Client: The target is SdhE, an FAD assembly factor from Alphaproteobacteria. Its site is mostly helical, with adjoining loops, and my binder is an antibody Fv.

Target: MTEPIELKRKRLLYRSKYCGNKEMDLILGTFAERNLETLSELQLNRYDELIRTPDLDLYDWIIGRKPVPPEFDHDVMKLLQAFKFYVERSESY

Starting Fv: VH: QVQLVQSGAEVKKPGASVKVSCKASGYSFDDYLIHWVRQAPGQGLEWMGWINPYKDVTNYTQMFQGRVTMTRDTSISTAYMEVSRLRSDDTAVYYCARPVPQQREHHSLDVWGKGTTVTVSS VL: QSALTQPPSASGSPGQSVTISCTGTSSDLDDDEYYSWYQQHPGKAPKLMIYEDSKRPSGVPDRFSGSKSGNTASLTVSGLQAEDEADYYCSSLTVDNKVVFGGGTKLTVL

Structure prediction before any mutation:
């Protein structure tokens, strides 16, 4: 039995905000607050898979320091890559 | 060397409170959660909750909501767990633990304190 | 009733293999959630043996292996040795973000 989509959104928001290293909690937490409500169930599954990867690898993929593995080179990764600039400006606020 | 060093054994009467400390060394304290897990004599492991030290946010198991308080002092890399209104069935060894650093889901605990024995007796 | 169910005991002779099961309920756990396994000797803190269903921390011998099929995680100890006699706990994360432990399995080496 799969998790209902509304519970999945709540779980992913929580795990984005509180469950990794300080820098990645800021990036993923802010992304999740702004975007998880509008993601499709397929996109939520893709996001779920991404945030299960090590934070240091995910960070390097988002900022372009390492190539994105083919299995993660999808629309949600592109959203994250585009989003990181907004987080950087937000931190200076 | 990553370590969690806990305070010494406590003997308390029913109705009292106990506060156990857990001092971290060898890593950046406020970058990782601290979990608290207890074990009554002859019983299994029971998760109590965690604290996120940099956000000062806690997550408690339902059974302990209202009786447990988890805090920290980041200046001395120390987490605290306090249980109020102690009962005899709170007699247990109380462990602090840190999760595996690569795992965002944070439930795999790779570094454990040695435990603090709390005995509640009249 | 527990969210994670383990047999209370298991046993084997030196050199044999033993498998300990851990079954989760679908109401408390997502089917894709990771499991971990802990070994605990008397008077000692638990030691992480397996995380992410099948990964071993540094220093854990490869005769300890983990797997998951459906809602059941398994810990297999091959080449059983006397020092493997201990309590073993599985653990996972619920959909409401609580950590849960199984009730534990006492492994006896005969």
């Amino acid at each position: 039995m799969t998790e209902p989509i509304e519970l999945k959104r709540k779980r992913l928001l929580y795990r984005s905000k509180y469950c990794g290293n300080k820098e990645m909690d800021l990036i993923l937490g802010t992304f999740a607050e702004r975007n998880l409500e509008t993601l499709s169930e397929l996109q939520l599954n893709r996001y779920d898979e991404l945030i299960r990867t090590p934070d240091l690898d995910l960070y390097d993929w988002i900022i372009g320091r390492k190539p994105v593995p083919p299995e993660f080179d999808h629309d949600v990764m592109k959203l994250l890559q585009a989003f990181k600039f907004y987080v950087e400006r937000s931190e200076s606020y | 060397q990553v370590q969690l060093v806990q305070s010494g054994a406590e003997v308390k009467k029913p109705g009292a409170s106990v506060k156990v400390s857990c001092k971290a060394s060898g890593y950046s304290f406020d970058d990782y959660l601290i979990h608290w897990v207890r074990q009554a004599p002859g019983q299994g492991l029971e998760w109590m909750g965690w604290i996120n030290p940099y956000k000062d946010v806690t997550n408690y198991t339902q059974m302990f909501q209202g009786r447990v308080t988890m805090t920290r002092d980041t200046s001395i890399s120390t987490a605290y767990m306090e249980v109020s209104r102690l009962r005899s069935d709170d007699t247990a060894v109380y462990y602090c633990a840190r999760p595996v650093p690569q795992q965002r889901e944070h439930h795999s605990l790779d570094v454990w304190g040695k435990g603090t024995t709390v005995t509640v007796s009249s | 009733q527990s969210a994670l169910t383990q047999p209370p005991s298991a046993s084997g002779s030196p050199g044999q293999s033993v498998t300990i099961s851990c079954t989760g309920t679908s109401s408390d756990l997502d089917d894709d959630e990771y499991y971990s396994w802990y070994q605990q000797h008397p008077g000692k803190a638990p030691k992480l043996m397996i995380y992410e269903d099948s990964k071993r921390p540094s220093g854990v011998p490869d005769r300890f292996s983990g797997s998951k099929s459906g809602n059941t995680a398994s810990l297999t100890v091959s080449g059983l040795q006397a020092e493997d006699e201990a309590d073993y706990y599985c653990s996972s994360l619920t959909v409401d973000n609580k950590v849960v432990f199984g009730g534990g399995t006492k492994l006896t080496v005969l």

Consultant: Numbering is sequential along each chain; H: and L: mark heavy and light residues, and target residues have no prefix. Every structure and outcome here is computed, not measured. The best design so far is the template for each comparison.

Client: What about H:Asn52 to Phe with L:Asp30 to Gln? The asparagine hydrogen-bonds to Tyr18's backbone; the aspartate pairs with Arg11, near acidic Glu3 and Asp48.

Consultant: This design scores below the template and has no reliable pose. Phenylalanine cannot make that hydrogen bond and glutamine has no charge, so either could be responsible.

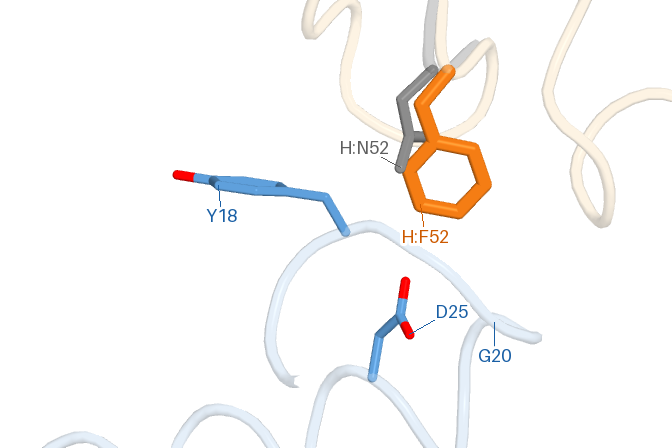
H:Asn52 to Phe, overlaid on the earlier pose near Tyr18, Gly20 and Asp25, with the old side chain gray, the new orange and target residues blue. The close-ups each come from a single predicted structure, whose polar contacts are dashed; only those that persist from model to model count as bonds in the text.

Client: Consider H:Asp31 to Pro, H:Leu33 to Thr, H:Arg104 to Glu and L:Tyr34 to Arg. H:Arg104 forms salt bridges with Asp25 and Asp55; the others only graze the target.

Consultant: A predicted loss, with the binder's placement uncertain. Putting an acid between two target aspartates is the likeliest cause, though it isn't isolated.

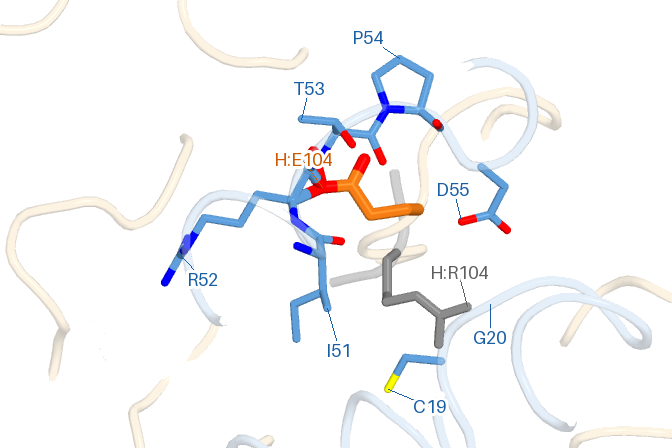
H:Arg104 to Glu, with Cys19, Ile51 and Asp55.

Client: And H:Gln102 to Arg with L:Asn97 to Ser? The glutamine brushes Thr53 through Asp55; the asparagine lies against Tyr14 and hydrogen-bonds to Arg15.

Consultant: The pair is expected to help and becomes the template. Serine keeps both contacts, arginine reaches Leu56, and H:Asn52 gains a bond to Asp25. These additions may outweigh a lost bond between H:Asn59 and Tyr14.

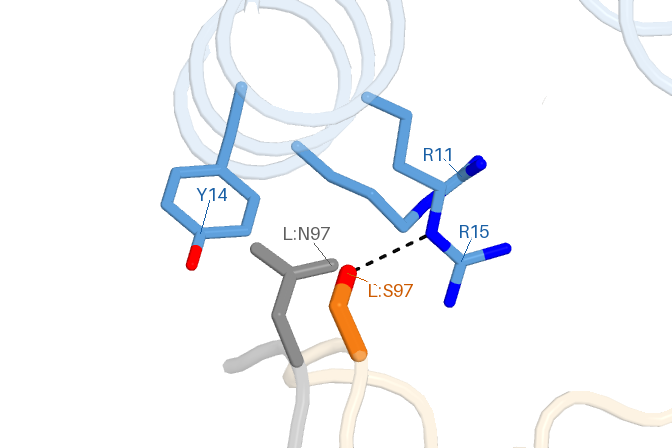
L:Asn97 to Ser, with Arg11, Tyr14 and Arg15.

Client: Suppose we take H:Arg102 to Gln and L:Ser97 to Asn, adding H:Asn52 to His and L:Asp30 to Glu. Currently H:Arg102 touches Leu56, L:Ser97 meets Tyr14 and Arg15, H:Asn52 bonds to Tyr18 and Asp25, and L:Asp30 pairs with Arg15 and Arg52.

Consultant: That is computed to be unfavorable. Positions H:52 and L:97 lose their hydrogen bonds, and H:102 loses contact. The longer glutamate pairs with Arg11 but approaches Glu3 and Asp48, where repulsion may add to the cost.

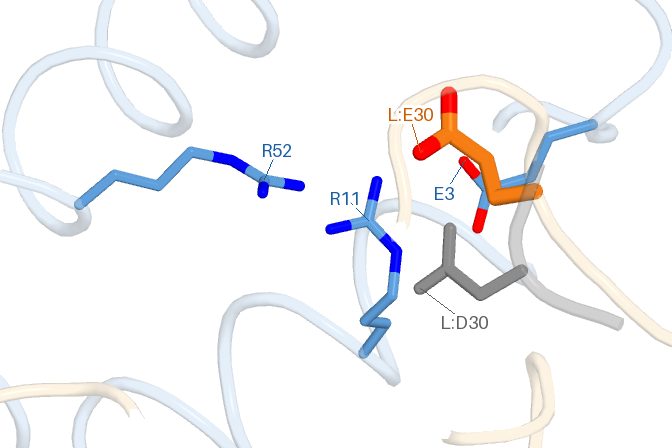
L:Asp30 to Glu, with the old binder overlaid on the new pose, near Glu3, Arg11 and Arg52.

Client: How about H:Tyr32 to Trp and H:Tyr54 to Phe? They rest against Asn21 and Lys22, respectively.

Consultant: They score below the template. Both contacts survive and phenylalanine adds Leu26, so the local packing doesn't explain it. Elsewhere, L:Asp30 loses its salt bridge to Arg15.

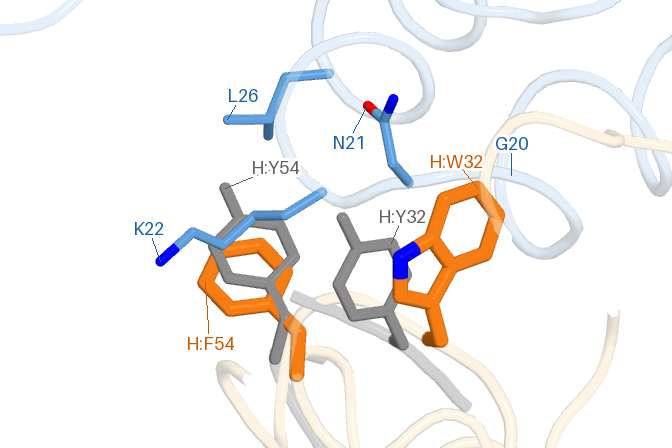
H:Tyr54 to Phe and H:Tyr32 to Trp, with Asn21, Lys22 and Leu26.

Client: Take H:Asn52 to His, H:His107 to Gln, L:Leu29 to Phe and L:Ser97 to Ile. H:Asn52 bonds to Tyr18 and Asp25, L:Ser97 meets Tyr14 and Arg15, and the other two have no stable contact.

Consultant: This is a predicted gain, and all four are carried forward. The pose shifts: isoleucine covers Tyr14, Tyr18 and Cys19, histidine leans on Tyr18, and H:Asp31 engages Asn21 and Lys22. Glutamine skims Cys19, while phenylalanine stays clear. Extra nonpolar packing may contribute, but no single mutation can be credited.

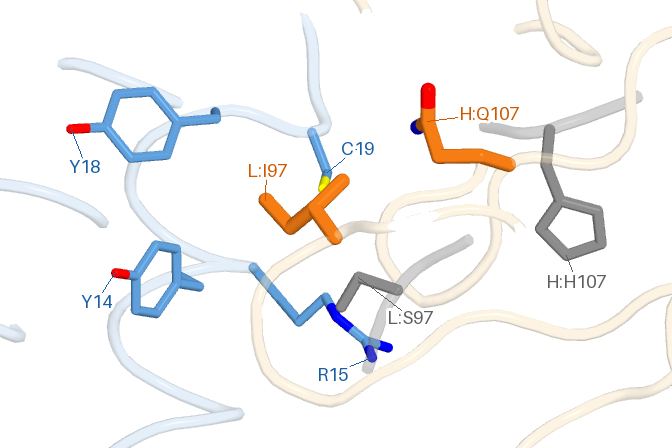
L:Ser97 to Ile and H:His107 to Gln, with Tyr14, Tyr18 and Cys19.

Client: What of H:Val57 to Arg and L:Leu93 to Trp? Valine sits against Tyr18, leucine against Arg15.

Consultant: They are expected to hurt. Arginine adds a hydrogen bond to Tyr18 but brings positive charge near Lys17, and tryptophan hardly reaches Arg15. Compact nonpolar side chains may fit these spots better.

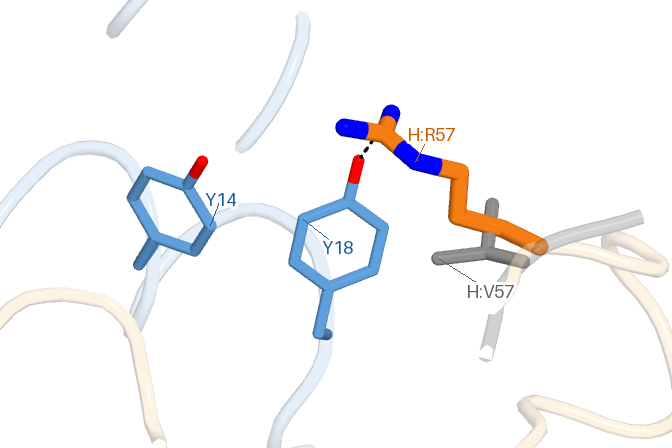
H:Val57 to Arg, with Tyr14 and Tyr18.

Client: Now H:Arg102 to Gln with H:Glu105 to Gly? The arginine only brushes Pro54 and Asp55. The glutamate pairs with Arg11 and Arg15 and touches Ile51 and Arg52, close to Asp48.

Consultant: The design scores above the template and replaces it, despite surrendering those salt bridges. Glycine makes little contact, but H:Gln102 now meets Pro54 and bonds to the backbone of Asp55 and Leu56, while H:His52 bonds to Asp25. Removing bulk and a charge near Asp48 may let the loop settle.

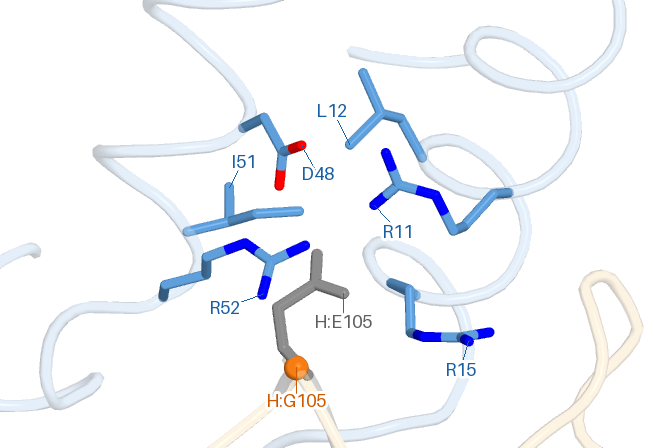
H:Glu105 to Gly, with Arg11, Arg15, Asp48 and Arg52.

Client: Consider H:Lys55 to Glu, H:Gly105 to Ala, L:Asp96 to Phe and L:Ile97 to Ala. Lysine contacts Tyr18 and Lys17's backbone, and glycine skims Arg15. Both light residues touch Tyr14, isoleucine also reaching Tyr18 and Cys19.

Consultant: The combination is computed to be favorable, giving a new template. L:Phe96 lies against Lys10 and Tyr14, L:Ala97 retains Tyr14, H:Ala105 meets Arg52, and H:Glu55 makes no lasting contact. H:Gln107 also bonds to Cys19's backbone. An aromatic ring plausibly suits the tyrosine and the lysine's hydrocarbon stem, though the mutations share the credit.

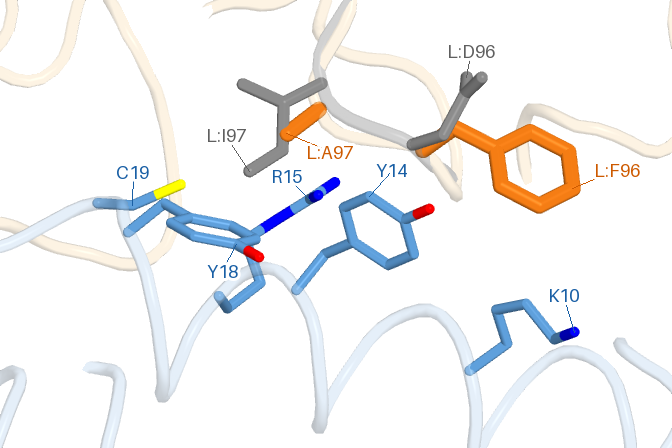
L:Ile97 to Ala and L:Asp96 to Phe, with Lys10, Tyr14 and Tyr18.

Client: And H:Leu33 to Pro, H:Gln102 to Arg, L:Asp30 to Arg and L:Asp31 to Ser? Leucine grazes Tyr18, and glutamine bonds to the Asp55 and Leu56 backbone. L:Asp30 pairs with Arg11 beside Glu3; L:Asp31 holds Met1.

Consultant: A large predicted loss. L:Arg30 pairs with Glu3 and Asp48 but faces the positive Arg11 and Arg52. Serine releases Met1, proline makes no contact, and H:Arg102 keeps only part of the backbone bonding. The new salt bridges apparently cannot compensate.

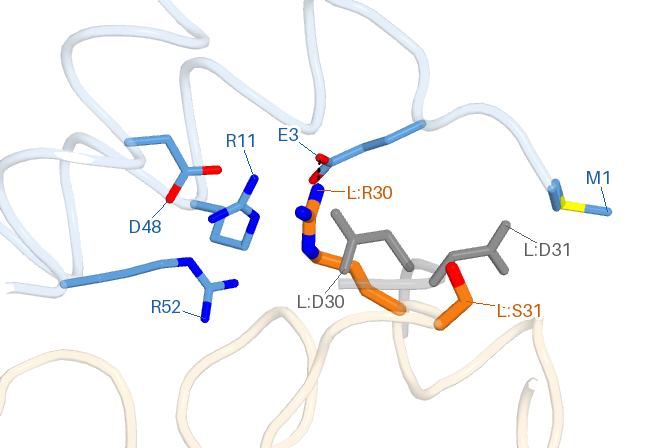
L:Asp30 to Arg and L:Asp31 to Ser, with Met1, Glu3, Arg11 and Asp48.

Client: What happens with H:Ala105 to Asn plus L:Asp30 to Glu, L:Asp31 to Glu and L:Tyr34 to Glu? Alanine touches Arg52, the aspartates hold Arg11 and Met1, and tyrosine brushes Arg52.

Consultant: It scores far below the template, and no dependable pose emerges. Longer acids may crowd Glu3, or asparagine may be too large; simply offering these arginines more negative charge seems insufficient.

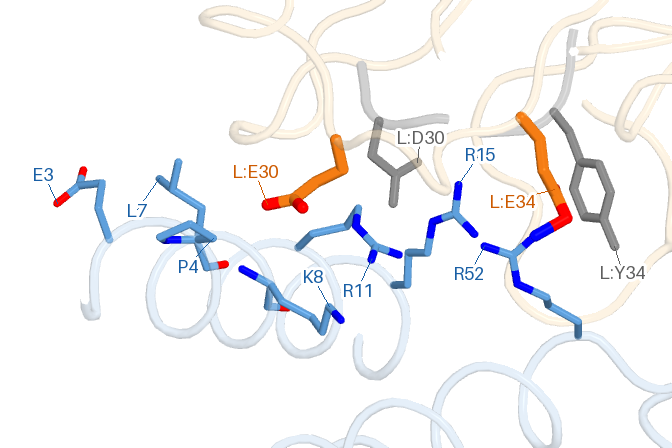
L:Asp30 to Glu and L:Tyr34 to Glu, with Glu3, Arg11, Arg15 and Arg52.

Client: How do H:Asp31 to Ile and L:Thr94 to Asp fare? The aspartate touches Asn21 and bonds to Lys22's backbone; the threonine's backbone bonds to Arg15.

Consultant: They are computed to be unfavorable. L:Asp94 preserves its backbone bond, while isoleucine keeps Asn21 but loses Lys22. That missing hydrogen bond is a plausible cause.

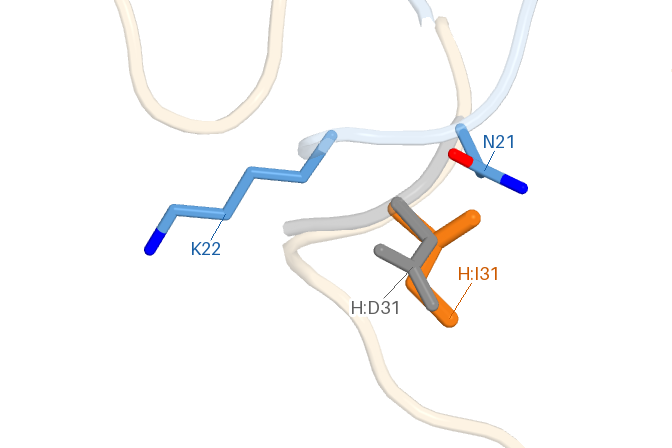
H:Asp31 to Ile, with Asn21 and Lys22.

Client: Take H:Trp50 to Lys with L:Asp32 to Gln. Tryptophan rests on Tyr18, and the aspartate's backbone bonds to Arg52.

Consultant: Those are expected to hurt badly. Glutamine keeps the backbone bond, but lysine only skims Tyr18 and Cys19, and H:Asp31 loses its hold on Asn21 and Lys22. A flexible, charged chain is probably a poor substitute for the broad ring.

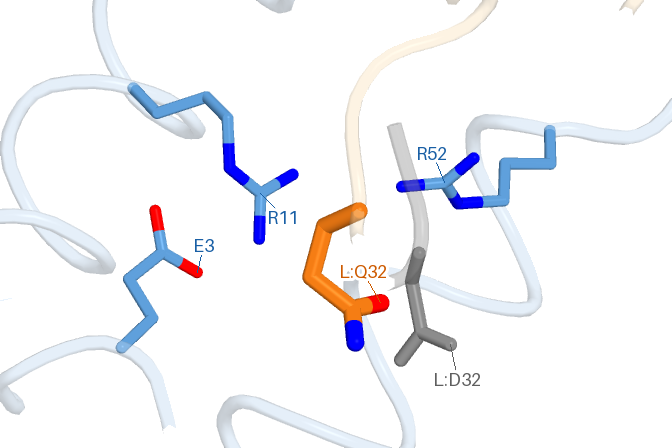
L:Asp32 to Gln, with Glu3, Arg11 and Arg52.

Client: What about H:Arg104 to Leu and H:Gln107 to Asp? Besides pairing with Asp25 and Asp55, arginine bonds to the backbone of Arg15 and Ser16 and contacts Cys19, Gly20, Met24, Leu28 and Ile51. Glutamine bonds to Cys19's backbone.

Consultant: The predicted loss is large, and the pose cannot be trusted. Leucine offers nonpolar surface but no charge or side-chain hydrogen bonds, presumably leaving both target aspartates unsatisfied. H:Asp107 could contribute too.

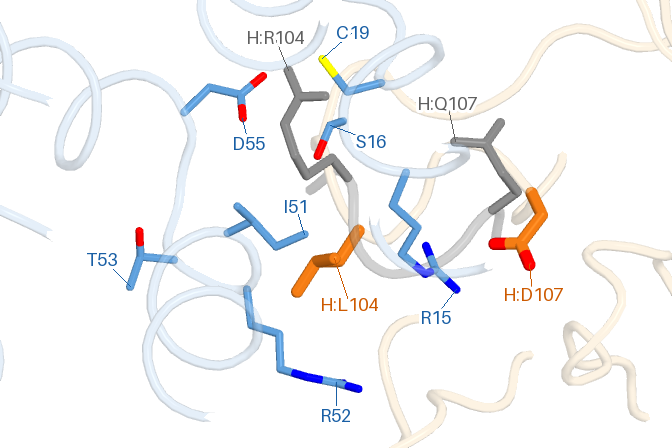
H:Arg104 to Leu and H:Gln107 to Asp, with Arg15, Cys19, Ile51 and Asp55.

Client: And H:Arg104 to His, at that same pocket, with L:Ser27 to Trp? Serine lightly touches Met1 and Leu7.

Consultant: This is computed to be strongly unfavorable, again without a credible placement. Histidine is shorter and mostly uncharged, so it probably cannot bridge both aspartates. The tryptophan's share is unknown.

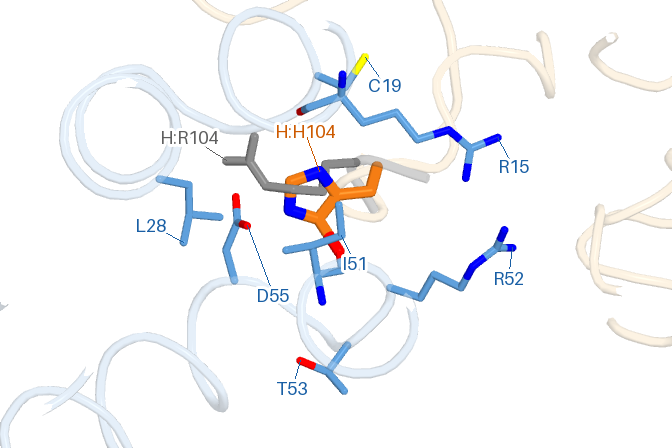
H:Arg104 to His, with Leu28, Ile51 and Asp55.

Client: Consider H:His52 to Asn, H:Gln102 to Gly, L:Phe96 to Asp and L:Ala97 to Asp. Histidine meets Tyr18 and Asp25, glutamine holds Pro54 through Leu56, and both light residues cover Tyr14, phenylalanine also touching Lys10.

Consultant: The design scores well below the template, by a wide margin, and its binding geometry is unresolved. Two acids replace the nonpolar cover on Tyr14, and glycine may loosen the heavy loop; either could matter.

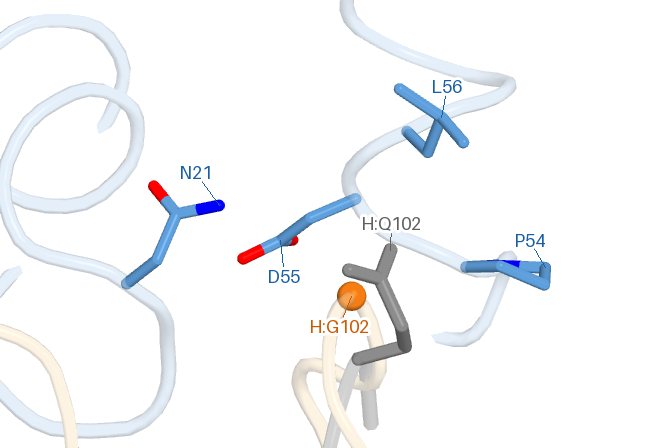
H:Gln102 to Gly, with Pro54, Asp55 and Leu56.

Client: What of H:Tyr32 to Arg with L:Ser27 to Tyr? The tyrosine lies against Gly20 and Asn21; serine grazes Met1 and Leu7.

Consultant: That is a large predicted loss. L:Tyr27 settles against Leu7, but H:Arg32 leaves the target, and hydrogen bonds from H:Gln102 and L:Leu93 disappear. Losing the ring's support may unsettle the wider interface.

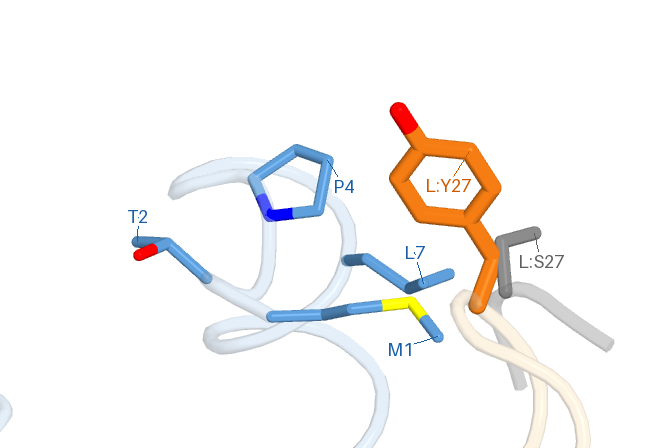
L:Ser27 to Tyr, with Met1, Pro4 and Leu7.

Client: Which design is best overall?

Consultant: The template that introduced L:Phe96. It scores far above the start, with a confidently predicted interface, and differs by H:His52, H:Glu55, H:Ala105, H:Gln107, L:Phe29, L:Phe96 and L:Ala97.

Its sequence: VH: QVQLVQSGAEVKKPGASVKVSCKASGYSFDDYLIHWVRQAPGQGLEWMGWIHPYEDVTNYTQMFQGRVTMTRDTSISTAYMEVSRLRSDDTAVYYCARPVPQQRAHQSLDVWGKGTTVTVSS VL: QSALTQPPSASGSPGQSVTISCTGTSSDFDDDEYYSWYQQHPGKAPKLMIYEDSKRPSGVPDRFSGSKSGNTASLTVSGLQAEDEADYYCSSLTVFAKVVFGGGTKLTVL

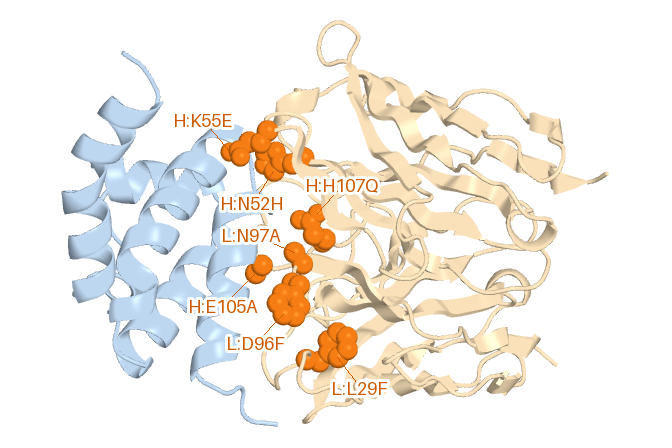
The final complex, target pale blue and binder pale orange, with side chains that differ from the start as orange spheres.

Client: So what does this target want from a binder?

Consultant: The predictions favor arginine at H:104, long enough to cross nonpolar surface and positively charged to pair with Asp25 and Asp55. Around it, they favor H:Gln102 against the Asp55 and Leu56 backbone, a small residue at H:105, and H:Gln107 bonding to Cys19.

Tyr14 and Tyr18 appear to want aromatic or compact nonpolar partners: L:Phe96 and L:Ala97 for the first, H:Trp50, H:His52 and H:Val57 for the second. H:Asp31 and H:Tyr32 hold the loop from Gly20 to Lys22, while L:Asp30 and L:Glu33 balance Arg11 and Arg15.

The predictions argue against replacing H:Arg104, putting charges in place of the rings at H:32, H:50 or L:96, and lengthening or reversing the acid at L:30. Since every design combines mutations, these single-position preferences remain inferences.